# Reading the interface of a minibinder against an S24 family peptidase

The target was an S24 family peptidase from Chryseobacterium, possibly a single domain of it, and the starting design was a 70-residue minibinder. The structures and effects on binding described here are a model's presumably reasonable guesses, and none was measured.

Target sequence: MSLPFLTNGKYRAFPAKGDSMPPYKDGSYIVGKYIENIKDLKSGKSYVFVTLNDGISYKRLITLNEKSITVAADNSFYTPYDIPFGEIVEVWQYASGIFPEDFEPELFENYNVKEILLGIQKDIQILDEKFSKKLD

Starting design: SLRMAREVERSTRRWLRREGKEEFTARAGFDRGKGLYFLILESANIRLEVYSPEESELIIAAAIVRHFLQ

Modelled complex:
Amino acid sequence: MSLPFLTNGKYRAFPAKGDSMPPYKDGSYIVGKYIENIKDLKSGKSYVFVTLNDGISYKRLITLNEKSITVAADNSFYTPYDIPFGEIVEVWQYASGIFPEDFEPELFENYNVKEILLGIQKDIQILDEKFSKKLD
Amino acid sequence: SLRMAREVERSTRRWLRREGKEEFTARAGFDRGKGLYFLILESANIRLEVYSPEESELIIAAAIVRHFLQ
């Protein structure tokens, strides 16, 4: 029997939005491991990209180009697109995800989980801004 | 006025002890530099950060931490 290995490093959780990366949906979170060097990215892996102008995006790396990356959603409804290296603030490699249904019921006994999850939808814009802007 | 952050912090610490994950410390609060609430777990080798614009959403942060460390 194998257990998942939790490797050394810095991890951060990001809310998922939309339907571009099934099975994750609104109210899901992606935990990513910090990647210091964009040249260490690997085609076929999924990543959270923190960008200057387009906020936080969870997508699959298709190709590492000379001055950009090409990424795609796993949902084929969405078309692949490029992100210039200059737009990328941070990259976090997918480590784990949590669905809304995975929340432990006893943890939420005294809270309105539906209202809280609906509030997260509103708050995604705030998180995009807080993580996307460069610190002076 | 960080009542829920303190409750989440204590609940997370209790969970860590119960699950034999005492190598992690847990802190919850408000980061003035980011303008965000947080729950942060840290061991010698691993740091997990969860941020939220609303204090009430720290209950979701607690769920994320528990899921990730299972």

The binder's third strand lay alongside a target strand, forming backbone hydrogen bonds with the target's Gly9, Tyr11 and Ala13. Its second helix set Ile59, Ile60, Ala63, Ile64 and Phe68 against a largely hydrophobic surface that included the target's Tyr11, Tyr29, Ile98, Phe103 and Phe108. The loop joining that strand and helix lay near the target's Asp123, as did the binder's acidic Glu54 and Glu57.

Each round made one or more changes to the parent, meaning the best design so far, and was judged against it.

## Round 1

Bearing three changes in its second helix, glutamate 57 to asparagine, isoleucine 60 to tyrosine and isoleucine 64 to leucine, the binder was predicted to bind much less strongly.

Its Ile60 had nestled among the target's Tyr29, Phe103, Phe108, Ile116, Leu117 and Ile120. The tyrosine left the aromatic residues, lying against Ile116, Gly119 and Ile120 and hydrogen bonding to the backbone of Ile116. The binder's Asn57 traded packing for a hydrogen bond to the target's Asp123, while its Leu64 exchanged the target's Ala13 for Phe103. New hydrogen bonds may have been poor compensation for lost packing, though no single change could be blamed.

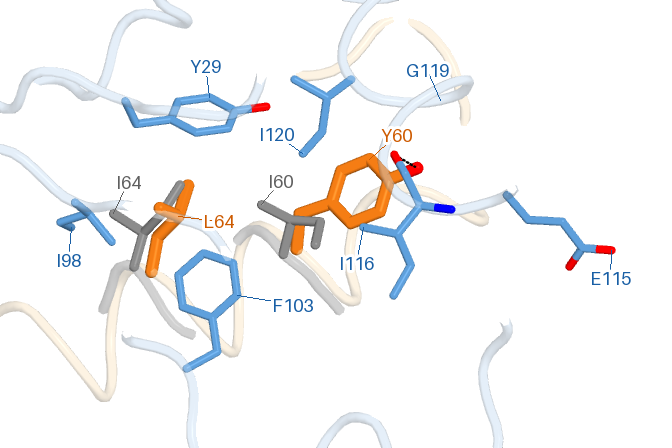
Isoleucine 60 to tyrosine and isoleucine 64 to leucine near the target's Tyr29, Ile98, Phe103, Ile116 and Ile120, with old side chains gray, new ones orange and target residues blue. Dashes in these pictures mark polar contacts in a single prediction; only those that persist from model to model count as bonds in the text.

## Round 2

Asparagine 45 to leucine, applied in the loop before the third strand, yielded a far looser binder in the prediction.

The asparagine had rested against the target's Asn8 and shared a backbone hydrogen bond with Gly9. With leucine, the model could not place the binder reliably. Leucine has the same backbone groups, so the cause may have been its greasy side chain in a polar spot, or an altered loop shape.

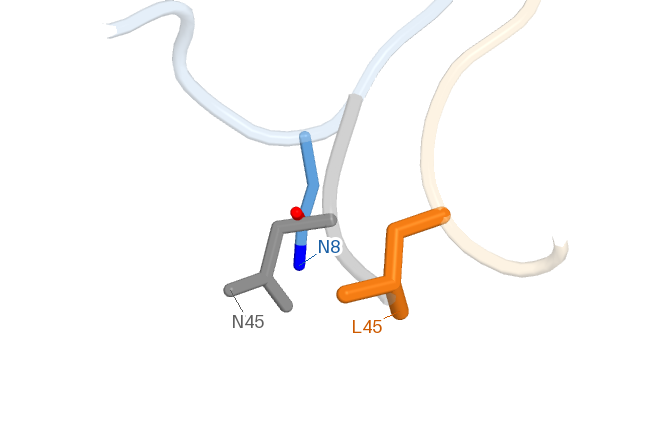
Asparagine 45 to leucine beside the target's Asn8.

## Round 3

With methionine 4 changed to histidine in the first helix, predicted binding worsened sharply.

Both side chains touched the target's Tyr111. Elsewhere, the binder's Glu57 lost its packing against the target's Ile116 and Ile120, while small contacts appeared with the target's Leu6 and Thr7. A stiffer, more polar side chain may have disturbed how the helices sat, but the contacts did not explain so large a drop.

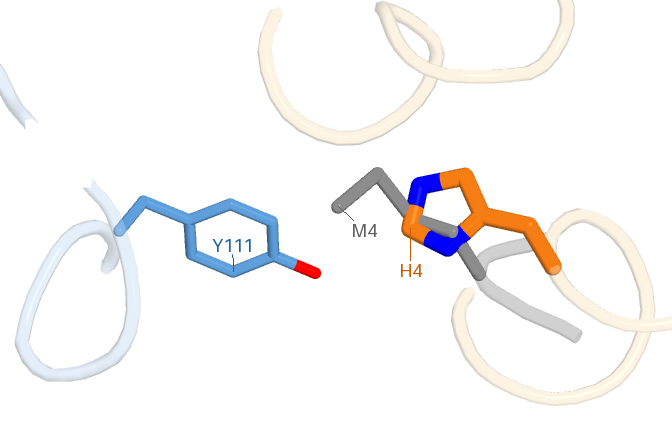
Methionine 4 to histidine beside the target's Tyr111.

## Round 4

For this binder, glutamate 49 to leucine in the third strand was predicted to hinder binding severely.

The glutamate had formed salt bridges with the target's Lys10 and Arg12, while its backbone paired with Tyr11 and Ala13. The variant docked differently, with the leucine against the target's Phe99 and hydrogen bonded to its backbone. The negative charge probably helped hold the strands in their original alignment.

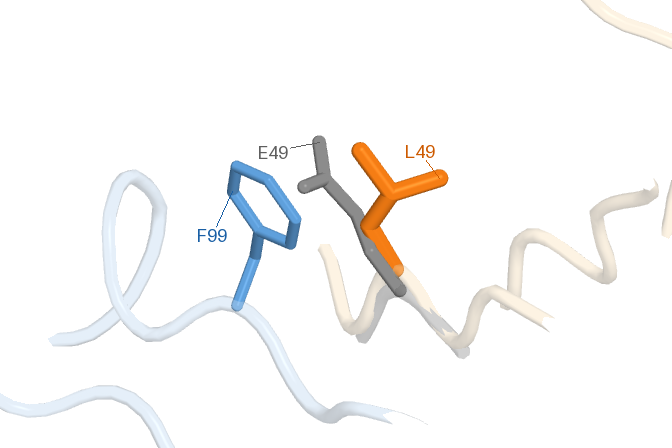
Glutamate 49 to leucine near the target's Phe99, with the old binder laid onto the new pose.

## Round 5

Carrying tyrosine 51 to serine, also in the third strand, the binder was expected to hold the target far more weakly.

The tyrosine had lain against the target's Arg12 and Phe131. The binder again adopted another orientation, in which the serine made a backbone hydrogen bond with the target's Gly97. A broad ring can cover the flat face of an arginine side chain, and serine was presumably too small to do so.

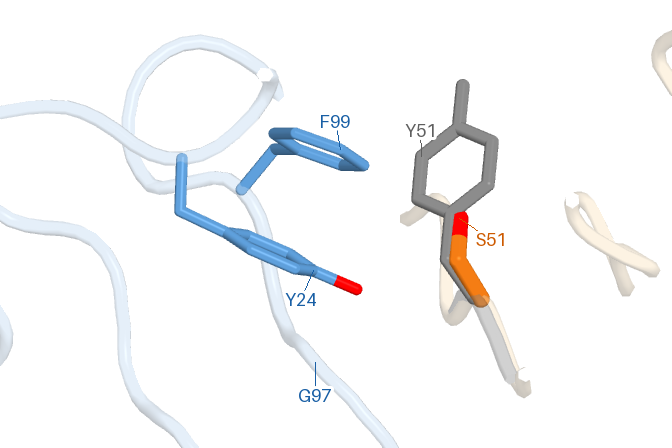
Tyrosine 51 to serine near the target's Tyr24, Gly97 and Phe99, with the old binder overlaid on the new pose.

## Round 6

Proline 53 to lysine, in the loop after the third strand, gave a tighter predicted binder and was carried forward.

The proline had touched the target's Asp123, Ile126 and Leu127, whereas the lysine made no lasting contact, so direct contacts did not explain the gain. A positive charge may have eased repulsion between the target's Asp123 and the binder's nearby glutamates, or removing proline may have relaxed the loop.

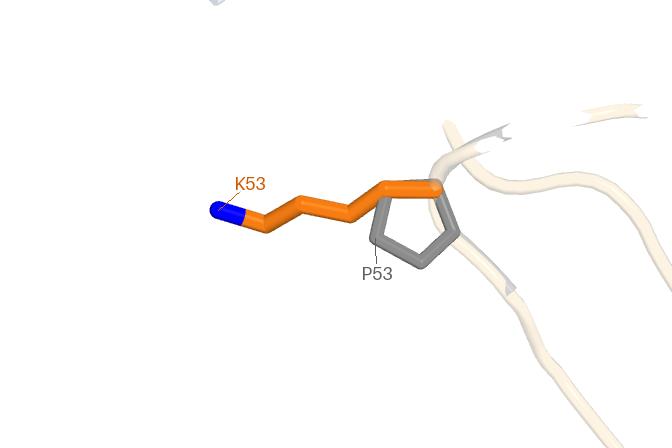
Proline 53 to lysine, with the old binder laid onto the new pose and no target residue close enough to draw.

## Round 7

With arginine 3 to valine, glutamate 55 to lysine and phenylalanine 68 to tyrosine, modelled binding deteriorated greatly.

No dependable complex emerged. In the parent, Arg3 of the first helix had only grazed the target, and Glu55 of the second had no regular partner. Phe68, late in the second helix, had sat among the target's Leu6, Tyr11, Val31 and Ser96. Burying a hydroxyl there could be costly, although the other changes may have contributed.

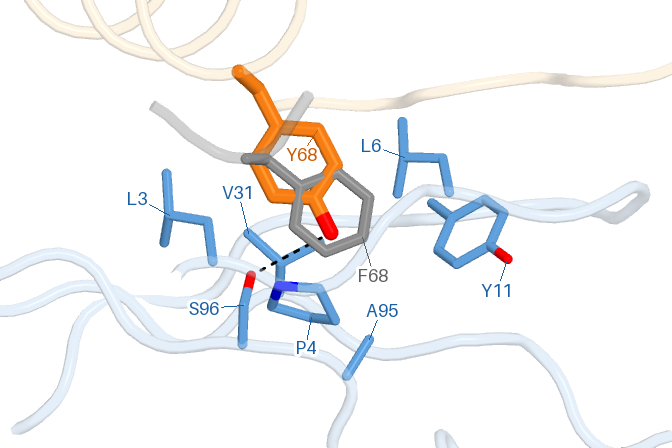
Phenylalanine 68 to tyrosine among the target's Leu6, Tyr11, Val31 and Ser96.

## Round 8

Together, glutamate 23 to aspartate, isoleucine 60 to proline and arginine 66 to glycine were roughly neutral for predicted binding, and the parent was retained.

The binder's loop position 23 had little contact in either form. In the second helix, Ile60 had packed against the target's Tyr29 and Phe103, but proline merely brushed Phe103. Glycine gave up the hydrogen bond from the binder's Arg66 to the backbone of the target's Leu107. The binder shifted, bringing Val8 and Ser11 of its first helix against the target's Ile116. This may have offset the losses, a notable result because proline and glycine usually weaken helices.

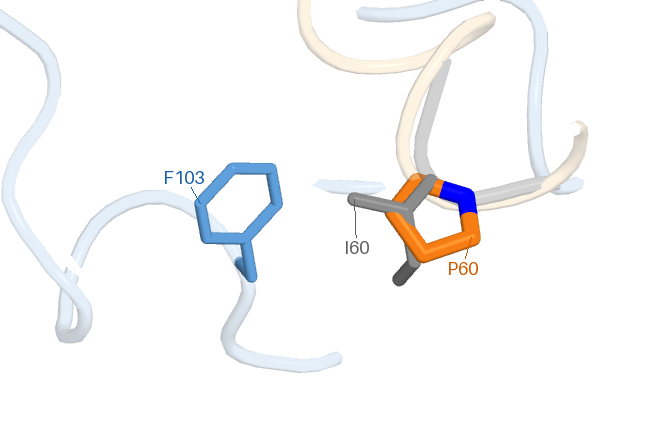
Isoleucine 60 to proline beside the target's Phe103, with the old binder overlaid on the new pose.

## Round 9

Bearing glutamate 7 to aspartate, valine 8 to glycine and phenylalanine 68 to leucine, the binder had a much lower predicted affinity.

Its placement became uncertain. In the first helix, Glu7 had touched the target's Ile116, while Val8 had no persistent contact. Leucine would probably fill less of the hollow by the target's Leu6, Tyr11 and Val31 than phenylalanine did. Aspartate and glycine are also poor helix formers, so damage to the fold was equally plausible.

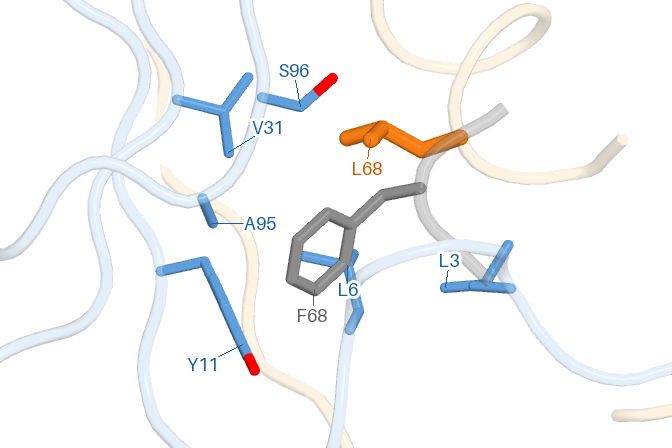
Phenylalanine 68 to leucine among the target's Leu6, Tyr11, Val31 and Ser96.

## Round 10

Serine 52 to lysine, at the end of the third strand, yielded a far weaker binder in the model.

The serine had no consistent partner on the target, yet the variant found no convincing pose. Lost contacts could not explain this; perhaps a long, charged side chain did not fit where the strand turned.

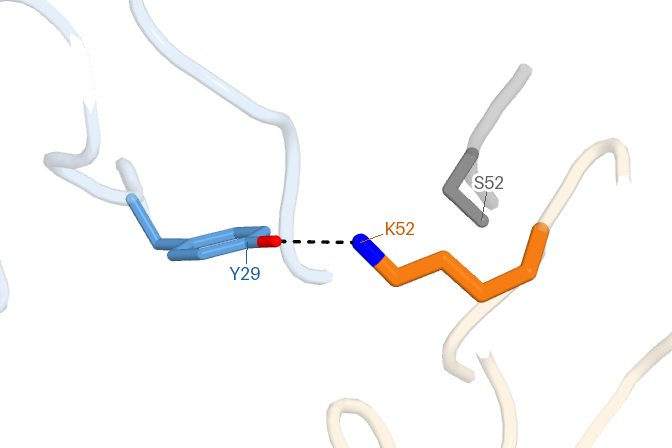
Serine 52 to lysine near the target's Tyr29.

## Round 11

With arginine 3 to histidine, isoleucine 60 to phenylalanine and leucine 69 to tyrosine, predicted binding fell steeply.

The complex could not be modelled with confidence. The binder's Arg3 and Leu69, in the first and second helices respectively, had been marginal contacts, while its Ile60 had pressed against the target's Tyr29 and Phe103. Both aromatic replacements at position 60 had now appeared in much weaker designs, whereas compact proline had been tolerated. That suggested limited room, although none was tested alone.

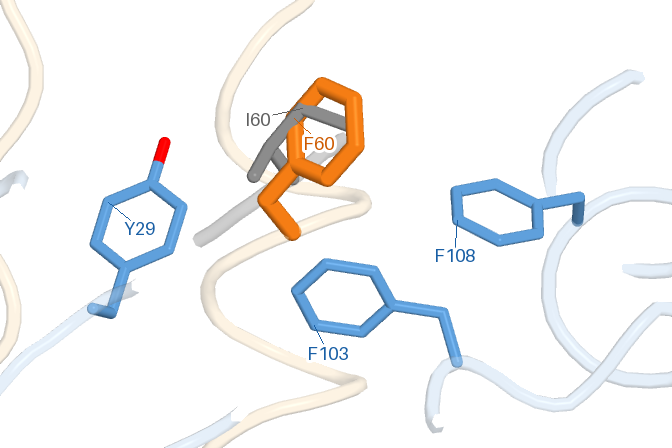
Isoleucine 60 to phenylalanine near the target's Tyr29, Phe103 and Phe108.

## Round 12

For this binder, isoleucine 64 to glycine was computed to impair binding greatly.

From the middle of the second helix, the isoleucine had reached the target's Ala13, Tyr29, Ile98 and Phe103. Without it, no reliable pose was found. Glycine probably left a cavity in this hydrophobic patch and loosened the helix as well.

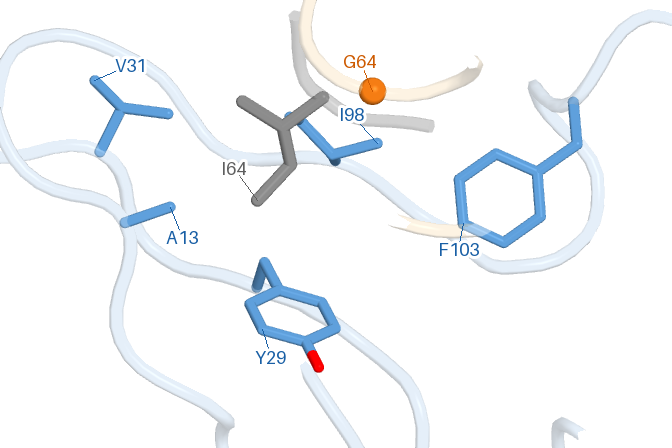
Isoleucine 64 to glycine among the target's Ala13, Tyr29, Val31, Ile98 and Phe103.

## Round 13

Carrying serine 56 to methionine, near the start of the second helix, the binder was predicted to bind far less well.

The serine had made no sustained contact and the variant's position was uncertain, so the contacts offered no explanation. Serine often stabilizes the beginning of a helix, a role that methionine may have failed to fill.

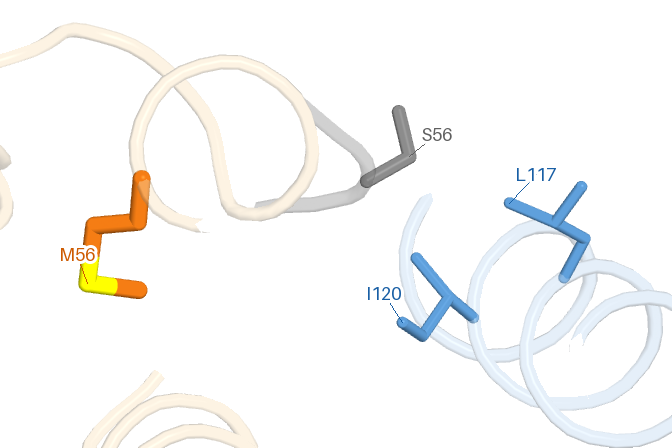
Serine 56 to methionine near the target's Leu117 and Ile120, with the variant laid onto the earlier design's pose.

## Round 14

Arginine 18 to leucine, glutamate 49 to lysine and glutamate 55 to asparagine, applied together, yielded a much looser predicted binder.

The model settled on no trustworthy arrangement. The binder's Arg18, in the first helix, had just reached the target's Asn110, and its Glu55 had no steady partner. Its Glu49, however, had formed a salt bridge with the target's Arg12, which lysine would be expected to repel. That reading agreed with round 4, though this round did not isolate it.

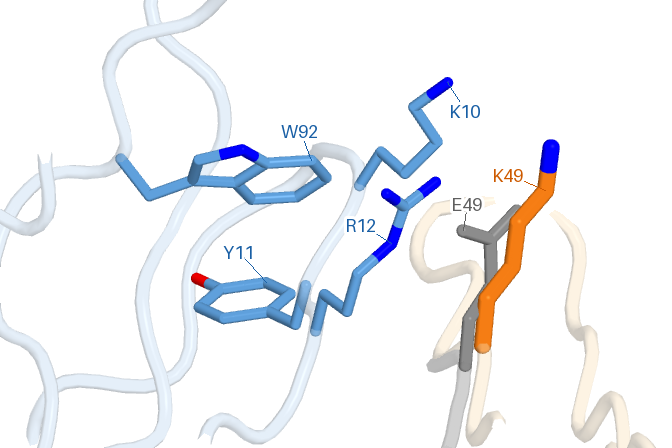
Glutamate 49 to lysine near the target's Lys10, Tyr11 and Arg12, with the variant overlaid on the earlier design's pose.

## Round 15

With lysine 21 changed to serine, in the loop after the first helix, predicted binding improved, and the variant became the parent.

The lysine had skimmed the target's Met1, and the serine made no regular contact. The binder's Leu48 gained packing against the target's Arg12, while its His67 and Phe68 lost touch with the target's Asp102 and Ser96, respectively. These small adjustments gave no clear reason for the gain.

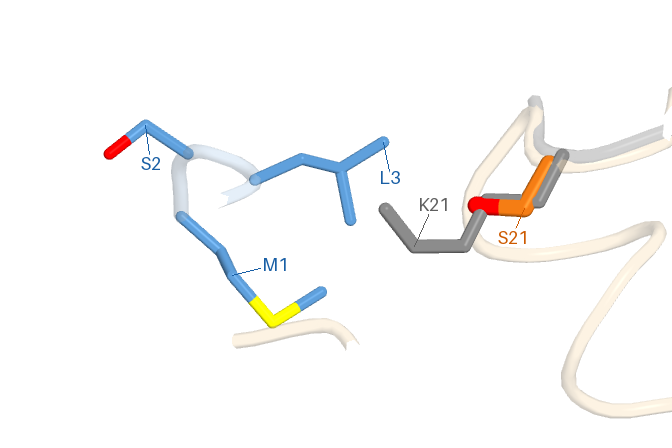
Lysine 21 to serine near the target's Met1, Ser2 and Leu3.

## Round 16

For this binder, tyrosine 51 to phenylalanine left expected binding about the same, so the tyrosine stayed.

Either ring lay against the target's Arg12. Set beside the serine of round 5, this suggested that the ring mattered and the hydroxyl was dispensable.

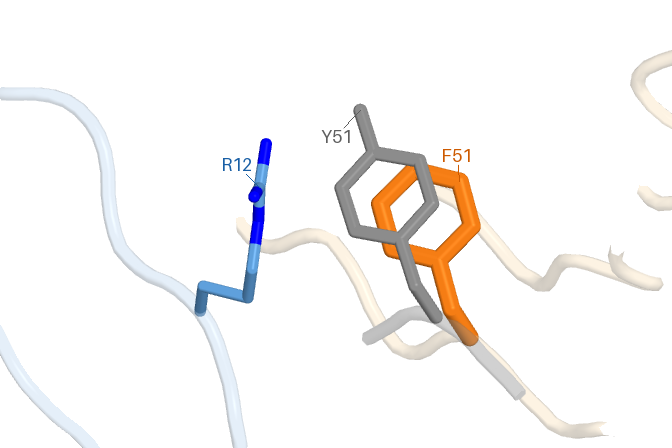
Tyrosine 51 to phenylalanine beside the target's Arg12.

## Round 17

Bearing serine 21 to lysine, arginine 47 to glutamate and histidine 67 to arginine, the binder was predicted to bind more strongly, and all three changes were kept.

The restored Lys21 made no stable contact. In the third strand, Glu47 preserved the backbone bonds to the target's Gly9 and Tyr11 and removed a positive charge that had rested against the target's Lys10. In the second helix, Arg67 kept the histidine's packing on the target's Ile98 and added a salt bridge with Asp102. The binder's Arg66 also gained one with the target's Glu104. Better charge matching was a plausible cause, but the credit could not be divided.

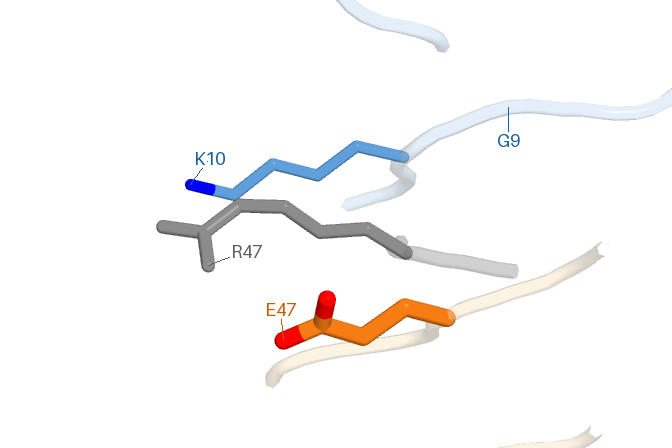
Arginine 47 to glutamate near the target's Gly9 and Lys10.

## The resulting design

The best design came from round 17. It was predicted to bind far better than the start, with a confidently modelled interface. Because position 21 had reverted, it differed only by glutamate 47, lysine 53 and arginine 67. In this complex, the binder's Lys53 did rest against the target's Asp123 and Ile126.

Final design: SLRMAREVERSTRRWLRREGKEEFTARAGFDRGKGLYFLILESANIELEVYSKEESELIIAAAIVRRFLQ

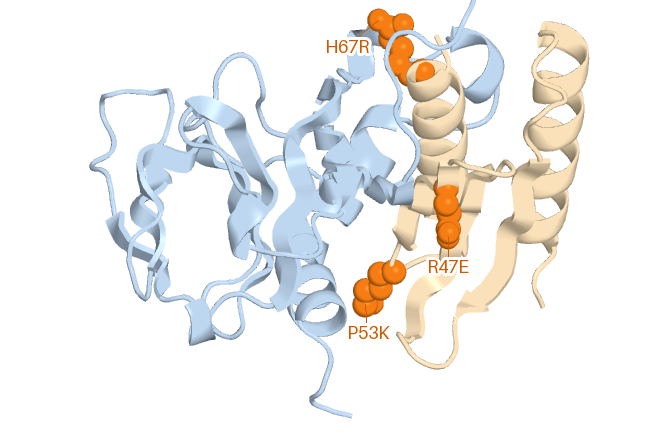
The whole final complex, with the target pale blue, the binder pale orange and the side chains that differ from the start shown as orange spheres.

## What this target wants from a binder

The predictions favored a binder strand paired with the target's Gly9, Tyr11 and Ala13. Along it, they favored glutamate at position 49, facing the target's Lys10 and Arg12, and an aromatic ring at 51 to cover Arg12. Glutamate at 47 appeared compatible with the same basic patch.

In the binder's second helix, they favored hydrophobic side chains of fitting size: most clearly isoleucine at 64 and, on evidence from combined changes, a compact residue at 60 and phenylalanine at 68. Positive charges at binder positions 53, 66 and 67 appeared to suit the target's Asp123, Glu104 and Asp102, respectively.

The predictions argued against losing the charge at 49 or the ring at 51, hollowing out 64 and, more tentatively, placing an aromatic ring at 60. They also favored keeping the binder's Met4, Asn45, Ser52 and Ser56, whose modest or absent contacts gave little warning of the predicted cost of replacing them.